Q: A leucine at the end of a helix, just ahead of another leucine and two prolines, marks this site on an MmcQ/YjbR family DNA-binding protein from Archangium. The binder is a nanobody.

Target: MKWPQLVKLGRELPEVSEGIWYRTPSLQVKKKHFVRLKEDGQSVVFVLESVDAQQFLIKALPKVFFITPHYEGWPAVLARLSKLSVKEARLRLRHAWLQKAPKKLISLLPPK

Starting binder: EVQLVESGGGLVQAGGSLRLSCVASGITVSNDVLAWYRQPPGNERDWVATIRSSKKVEADSVKGRFTVSRDNAKNTLYLQMNSLEPEDTATYYCWDHNRYIWGQGTLVTVSS

Folding the sequences together gives this model.
């Protein structure tokens, strides 16, 4: 997919807005960034719940998910937009949003 | 066929009130997380309110003026809009978070 499509999917979540983080487009919830477009325009950074989740995603879906040295040991993962399905994008957006959203908003989403 | 159908939109004077309805057909939404979104002319779709069971949150921009509610016996989601302002002019959409289904939208125009 492309960044505009990912933005549309992200706006399916409560209180999502567009912003700028590290000079590139981002998605935020209540001013907290949870997804960022990389400078190459071809990959995105998702905030994750843990480094274990990062390692799992890279091992499970290495064509989609990867890291650079900057993200080693940080609960975040990069995804190749061209390889990211709608179904996987929704899952990653929701998990990233959950890390940043207020508790009141978190309690509204269906358990998954 | 499964669908969400919004109604109750129209032209209203600033300070007025409208009640929007969203009727679900082909599915039962009583256990679903339901929401209202709006798309102002030339802008992105913005979150308005979400309801899960008896818990609900309205966006800060409409809090105190708009109230989301549901009637499970009628398979219907409502948005009561009071103290309408010209900036509330938008197409209003119903959304089912569990099923990823949008309604067709209903246009609300608030004149000064």
């Amino acid at each position: 997919m492309k960044w505009p499509q990912l933005v549309k999917l992200g706006r399916e979540l409560p209180e999502v807005s567009e912003g700028i983080w590290y000079r590139t487009p981002s998605l935020q919830v209540k001013k907290k960034h949870f997804v960022r477009l990389k400078e190459d325009g071809q990959s995105v950074v998702f905030v994750l719940e843990s480094v274990d989740a990062q390692q799992f995603l890279i091992k499970a879906l290495p064509k989609v998910f990867f890291i650079t040295p900057h993200y080693e040991g940080w609960p975040a993962v990069l995804a190749r937009l061209s390889k990211l399905s709608v179904k996987e994008a929704r899952l990653r957006l929701r998990h990233a949003w959950l890390q940043k959203a207020p508790k009141k908003l978190i309690s509204l989403l269906p358990p998954k | 066929e499964v669908q969400l159908v919004e109604s109750g939109g129209g032209l209203v004077q600033a300070g007025g009130s409208l009640r929007l309805s969203c009727v679900a057909s082909g599915i039962t939404v009583s256990n679903d997380v339901l929401a209202w979104y709006r798309q102002p002319p030339g802008n992105e779709r913005d979150w308005v309110a979400t309801i899960r069971s008896s818990k609900k949150v309205e966006a800060d921009s409409v809090k105190g003026r708009f109230t989301v509610s549901r009637d499970n016996a009628k398979n219907t989601l409502y948005l009561q809009m009071n103290s309408l302002e010209p900036e509330d002019t938008a197409t209003y959409y119903c959304w089912d978070h569990n099923r990823y289904i949008w309604g067709q939208g209903t246009l609300v125009t608030v004149s000064s």

How do they meet?

A: Every structure and outcome here comes from computation, not from experiment. Numbering runs sequentially along each chain, without an antibody scheme, and residues are the binder's unless marked as the target's.

That leucine is target L108, and T50, R52 and V57 of CDR2 gather around it. In the framework, W47 covers target P14, Y37 hydrogen-bonds to the backbone of target E12, and D46 and D60 form salt bridges with target R11 and K30, respectively.

Q: A59 grazes target E15, while W95 and H97 in CDR3 rest on target E12 and L109. Do A59->H, W95->N and H97->I make the binder stickier?

A: No, it is predicted to be far less sticky, with no reliable placement. Losing the broad tryptophan ring may matter, but the swaps come together. The starting design remains the baseline.

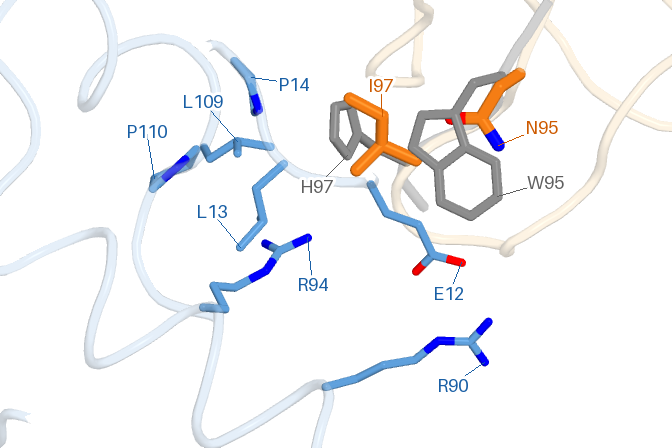
H97->I and W95->N near target E12 and L109, with old side chains gray, new ones orange and target residues blue. Dashes in these pictures mark polar contacts in a single prediction; the description keeps to bonds found in a majority of the models.

Q: V33 in CDR1 touches target P110, T50 touches target L108, and Y100 in CDR3 lies against target R90. Would V33->L, T50->D and Y100->F disrupt binding?

A: Yes, predicted binding is badly disrupted, and no convincing arrangement emerges. One possible cost is pressing a charged aspartate against a greasy leucine.

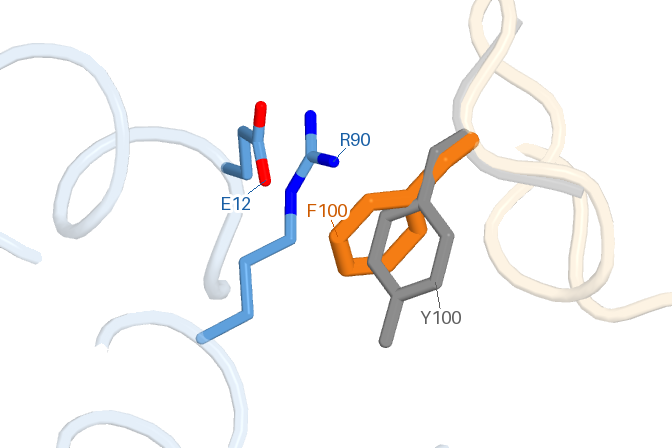
Y100->F overlaid on the earlier pose, beside target E12 and R90.

Q: R52 hydrogen-bonds to the backbone of target S107 and L109, K56 brushes target K104 and L108, and V57 sits against target K104, L105 and L108. Do R52->Y, K56->P and V57->G strengthen or weaken the complex?

A: They greatly weaken the modelled complex, leaving its geometry uncertain. Tyrosine may miss arginine's hydrogen bonds, while proline and glycine could distort CDR2.

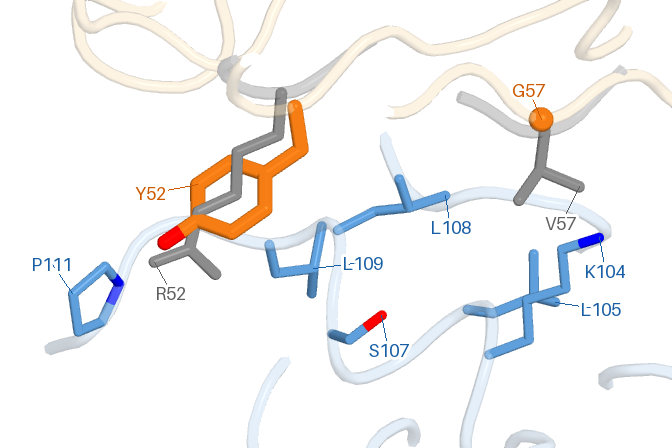
R52->Y and V57->G overlaid on the earlier pose, near target K104, S107 and L108.

Q: H97 meets target L109, N98 skims target P110, and Y100 meets target R90. Do H97->F, N98->D and Y100->Q make the binder stickier?

A: No, far less sticky by prediction. There is no dependable structure to show which CDR3 swap is responsible.

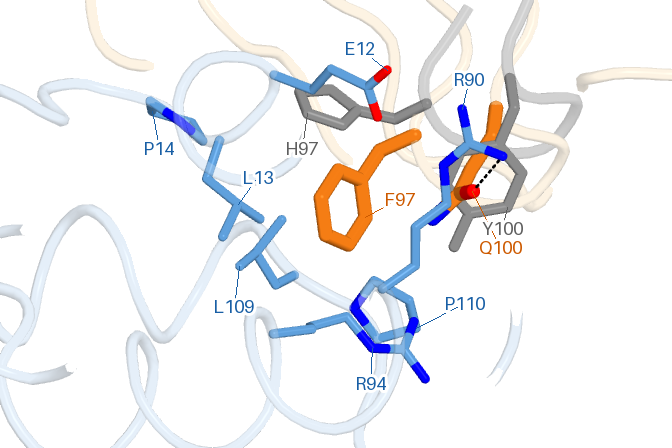
H97->F and Y100->Q near target R90, L109 and P110.

Q: N31 in CDR1 has no steady partner, K56 grazes the target's K104 and L108, and V57 leans on that same helix. Would N31->T, K56->R and V57->A disrupt binding?

A: No, they enhance predicted binding, and all three enter the baseline. T31 still lacks a partner, R56 remains peripheral, and A57 only brushes target K104, L105 and L108. A smaller side chain may let the helix settle more comfortably, but the contacts don't explain the gain, and no single swap can take credit.

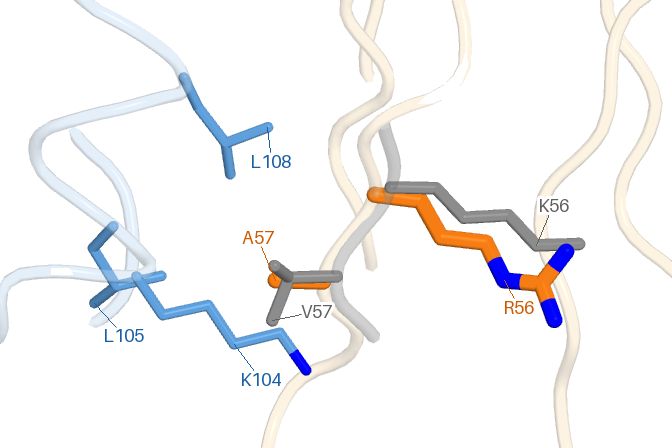
V57->A and K56->R beside target K104, L105 and L108.

Q: Y100 still lies against target R90. Does Y100->D alone strengthen or weaken the complex?

A: It sharply weakens the predicted complex, which has no settled arrangement. An acid might seem a natural partner for arginine, but aspartate probably cannot replace the ring's broad contact.

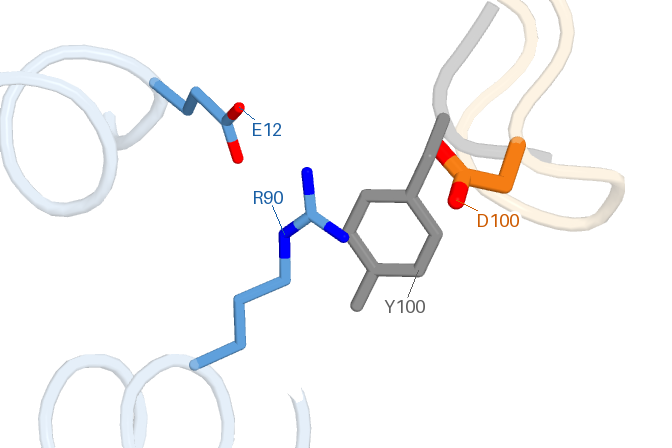
Y100->D beside target E12 and R90.

Q: At the same contact with target R90, does the longer acid of Y100->E make the binder stickier?

A: No, it is again computed to be far less sticky, with no trustworthy fit. Extra reach doesn't help, and nearby target E12 may repel either acid.

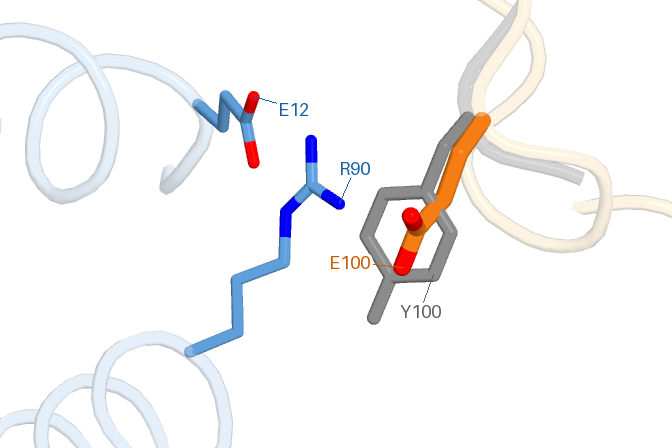
Y100->E overlaid on the earlier pose, near target E12 and R90.

Q: S54 in CDR2 makes no lasting contact with the target. Would S54->D disrupt binding?

A: No, predicted binding looks undisturbed. Aspartate finds no partner either, which probably explains the indifference. The baseline keeps serine.

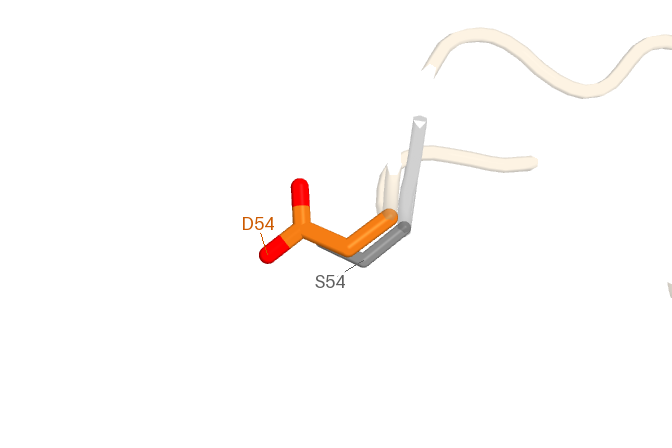
S54->D, with no target residue close enough to draw.

Q: R52 now bonds to the backbone of target S107 and touches target L108 and P110. A57 skims the helix, and Y100 meets target R90. Do R52->K, A57->L and Y100->V strengthen or weaken the complex?

A: They weaken it greatly in the prediction, and no clear placement remains. Shortening 52, crowding 57 and removing the ring at 100 could each contribute.

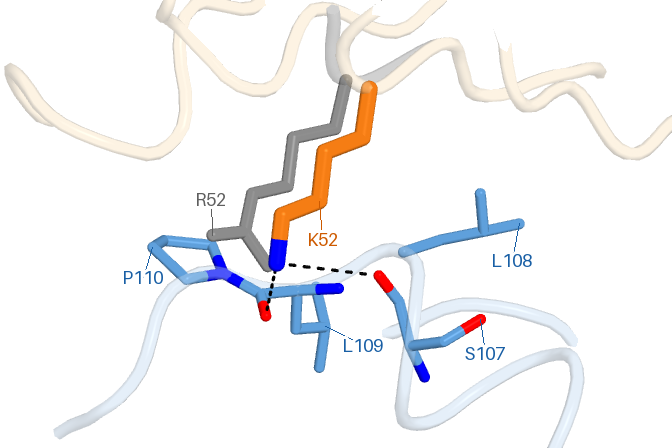
R52->K near target S107, L108, L109 and P110.

Q: Does Y100->F, which only removes the hydroxyl from the ring against target R90, make the binder stickier?

A: No, it is predicted to be less sticky, though the loss is smaller than with the acids. F100 still lies on target R90, and V33 gains contact with target L108. The ring apparently preserves the fit while the hydroxyl adds something, though no specific hydrogen bond accounts for it.

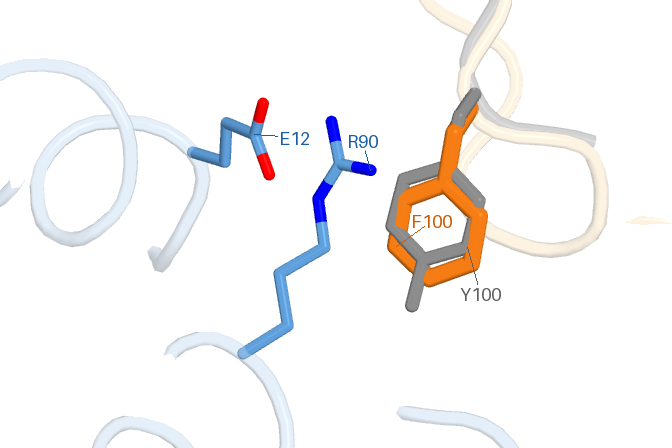
Y100->F beside target E12 and R90.

Q: R52 holds the backbone of target S107 and leans on target L108 and P110. Would R52->L disrupt binding?

A: Yes, modelled binding is severely disrupted, with no credible arrangement. Leucine's side chain cannot donate a hydrogen bond, so grease alone seems insufficient at this helix end.

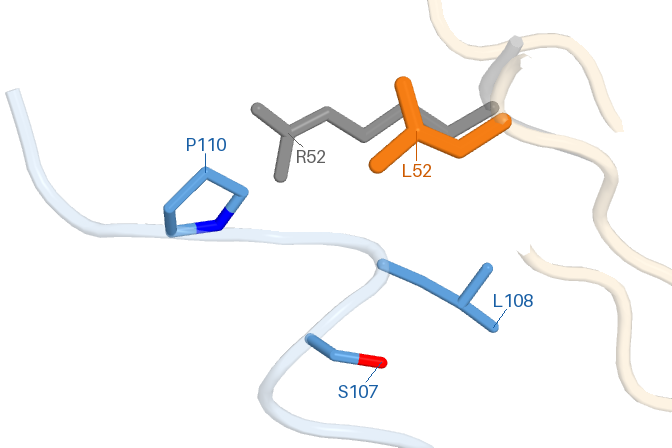
R52->L overlaid on the earlier pose, beside target S107, L108 and P110.

Q: T50 touches target L108, R56 grazes target K104 and L108, and Y100 rests on target R90. Do T50->S, R56->T and Y100->D strengthen or weaken the complex?

A: They greatly weaken the computed complex and leave its shape unresolved. Y100->D does that alone, so this round says little about the other swaps.

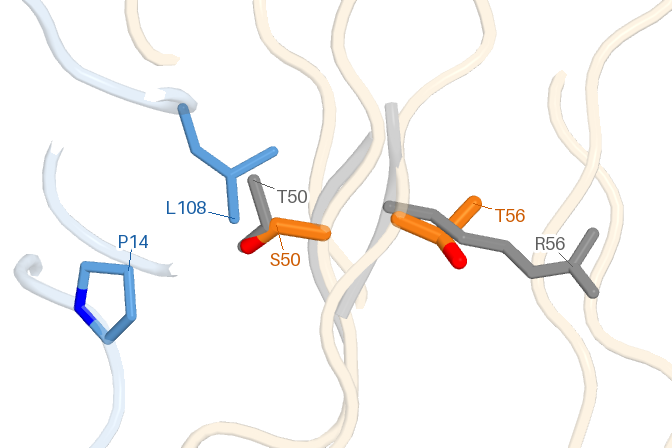
T50->S and R56->T overlaid on the earlier pose, near target P14 and L108.

Q: R56 and A57 lightly touch the helix bearing target L108, and A59 brushes target E15. Do R56->I, A57->Y and A59->Y make the binder stickier?

A: No, the prediction is far less sticky, without a reliable fit. The tyrosines may need more room than these alanine positions offer.

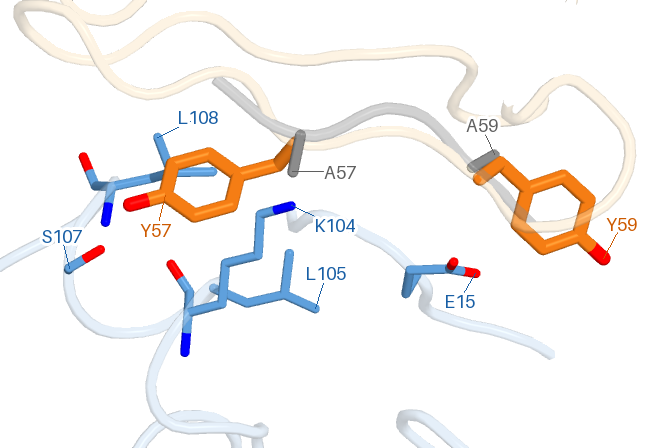
A57->Y and A59->Y overlaid on the earlier pose, near target E15, L105 and L108.

Q: In the baseline, V33 rests against target L109. Would V33->S disrupt binding?

A: No, it enhances predicted binding and joins the baseline. S33 hydrogen-bonds to the backbone of target L108 and touches target P110. H97 gains contact with target P14 and P110, and N98 with target P110. The small hydroxyl probably satisfies an exposed carbonyl at the helix end while letting CDR3 draw closer.

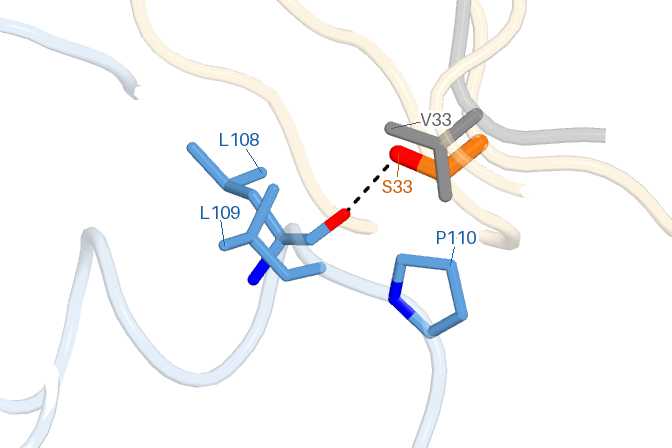
V33->S beside target L108, L109 and P110.

Q: T50 meets target L108, R52 bonds to target S107's backbone while touching target L108 and L109, and R56 skims the helix. Do T50->A, R52->V and R56->I strengthen or weaken the complex?

A: They are predicted to weaken it greatly, leaving no definite placement. Valine, like leucine, lacks arginine's reach and donor groups, though the other swaps may add to the loss.

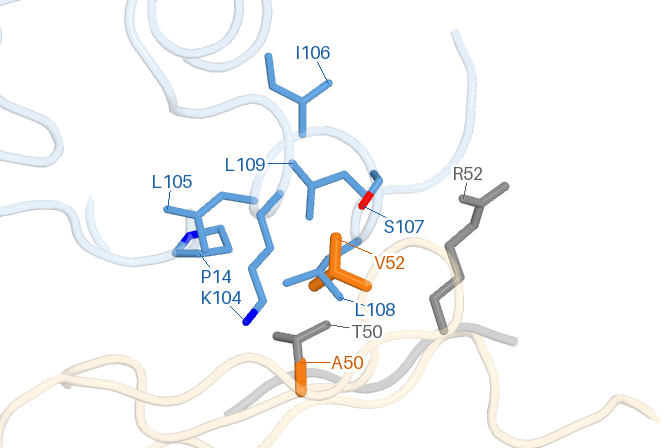
R52->V and T50->A overlaid on the earlier pose, near target P14, S107 and L108.

Q: S33 bonds to target L108's backbone and touches target P110. Does S33->D make the binder stickier?

A: No, far less sticky in the modelling, with no convincing fit. Charged aspartate cannot donate serine's hydrogen bond and probably repels the carbonyl oxygens there.

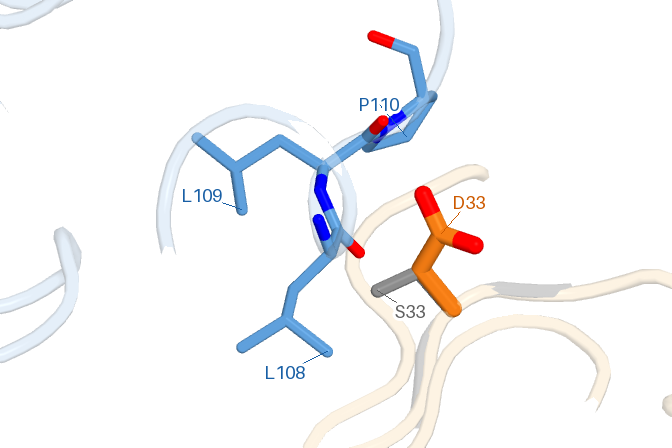
S33->D overlaid on the earlier pose, beside target L108, L109 and P110.

Q: With S33 bonded to target L108, R56 grazing the helix and Y100 against target R90, would S33->P, R56->N and Y100->L disrupt binding?

A: Yes, expected binding falls steeply, and the arrangement is uncertain. Losing both serine's hydroxyl and tyrosine's ring is a plausible cause.

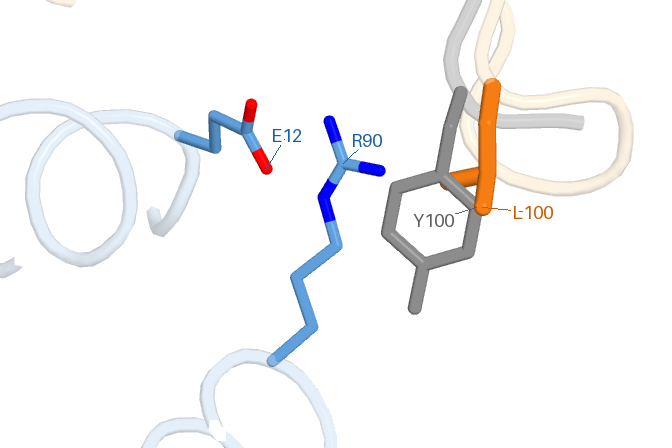
Y100->L overlaid on the earlier pose, beside target E12 and R90.

Q: S33 and T50 both engage target L108, and H97 lies against target P14, L109 and P110. Do S33->F, T50->M and H97->N strengthen or weaken the complex?

A: They greatly weaken the predicted complex. F33 touches target L109 and P110, M50 touches target P14 and L108, and R52 gains a bond to target L108's backbone and contact with target P110. However, serine's hydrogen bond disappears, N97 has no steady partner, and N98 leaves target P110. Those losses apparently outweigh the new contacts.

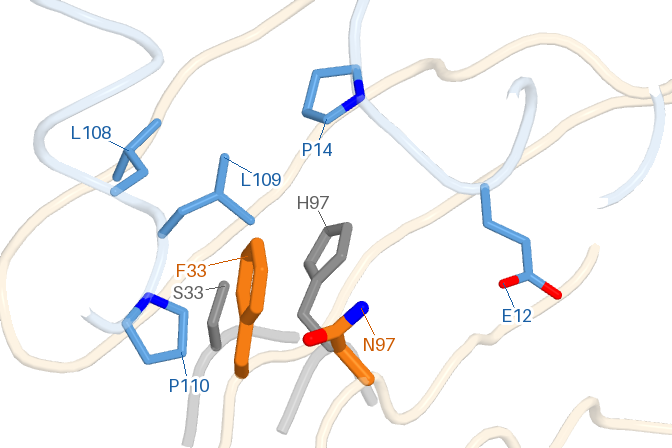
S33->F and H97->N near target P14, L108, L109 and P110.

Q: R52 holds target S107's backbone, R56 brushes target K104 and L108, and Y100 meets target R90. Do R52->L, R56->K and Y100->P make the binder stickier?

A: No, it is predicted to be far less sticky, with no dependable placement. R52->L is very costly alone, and proline may compound that by removing the aromatic ring and constraining CDR3.

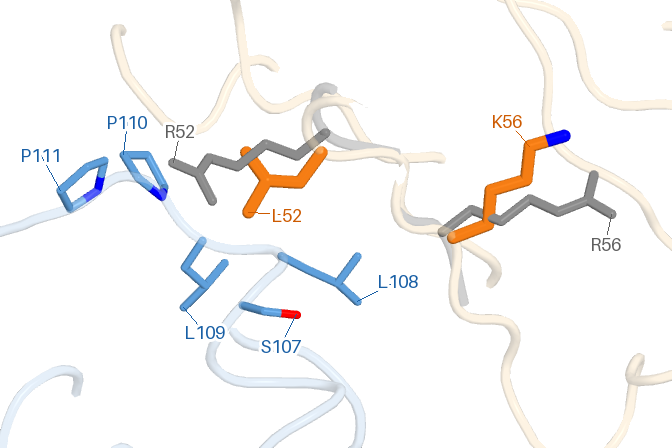
R52->L and R56->K overlaid on the earlier pose, near target S107, L108 and P110.

Q: Which design comes out best?

A: The one carrying N31->T, V33->S, K56->R and V57->A. Its predicted binding is far better than the starting design's, though confidence in the interface is only moderate.

Final binder: EVQLVESGGGLVQAGGSLRLSCVASGITVSTDSLAWYRQPPGNERDWVATIRSSKRAEADSVKGRFTVSRDNAKNTLYLQMNSLEPEDTATYYCWDHNRYIWGQGTLVTVSS

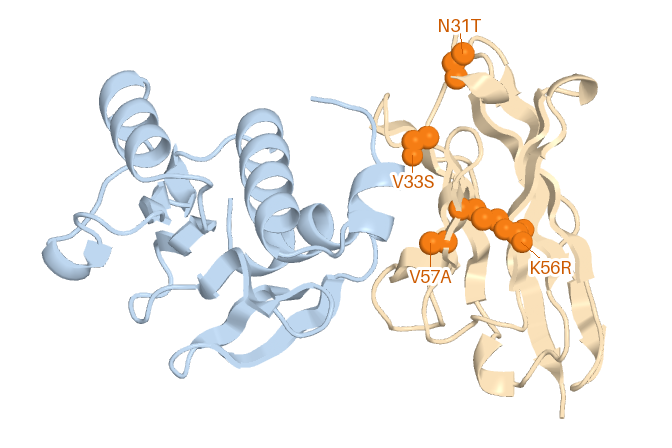
The whole final complex, with the target pale blue, the binder pale orange and side chains that differ from the start as orange spheres.

Q: What does this target want from a binder?

A: The predictions favor hydrogen-bond donors facing the backbone of target S107 and L108: a long arginine at 52 and a small serine at 33. They also favor an aromatic ring at 100 against target R90, preferably tyrosine. Single swaps support all three choices.

T50 on target L108, W95 on target E12, H97 among target P14, L109 and P110, and alanines at 57 and 59 look worth keeping, but that evidence comes only from combined swaps. Framework residues Y37, E44, D46, W47 and D60 hold the target's R11 to E15 stretch and K30, and remain untested.

The predictions argue against acids at 33 or 100, leucine in place of arginine at 52 and, less certainly, bulky side chains at 33, 57 or 59.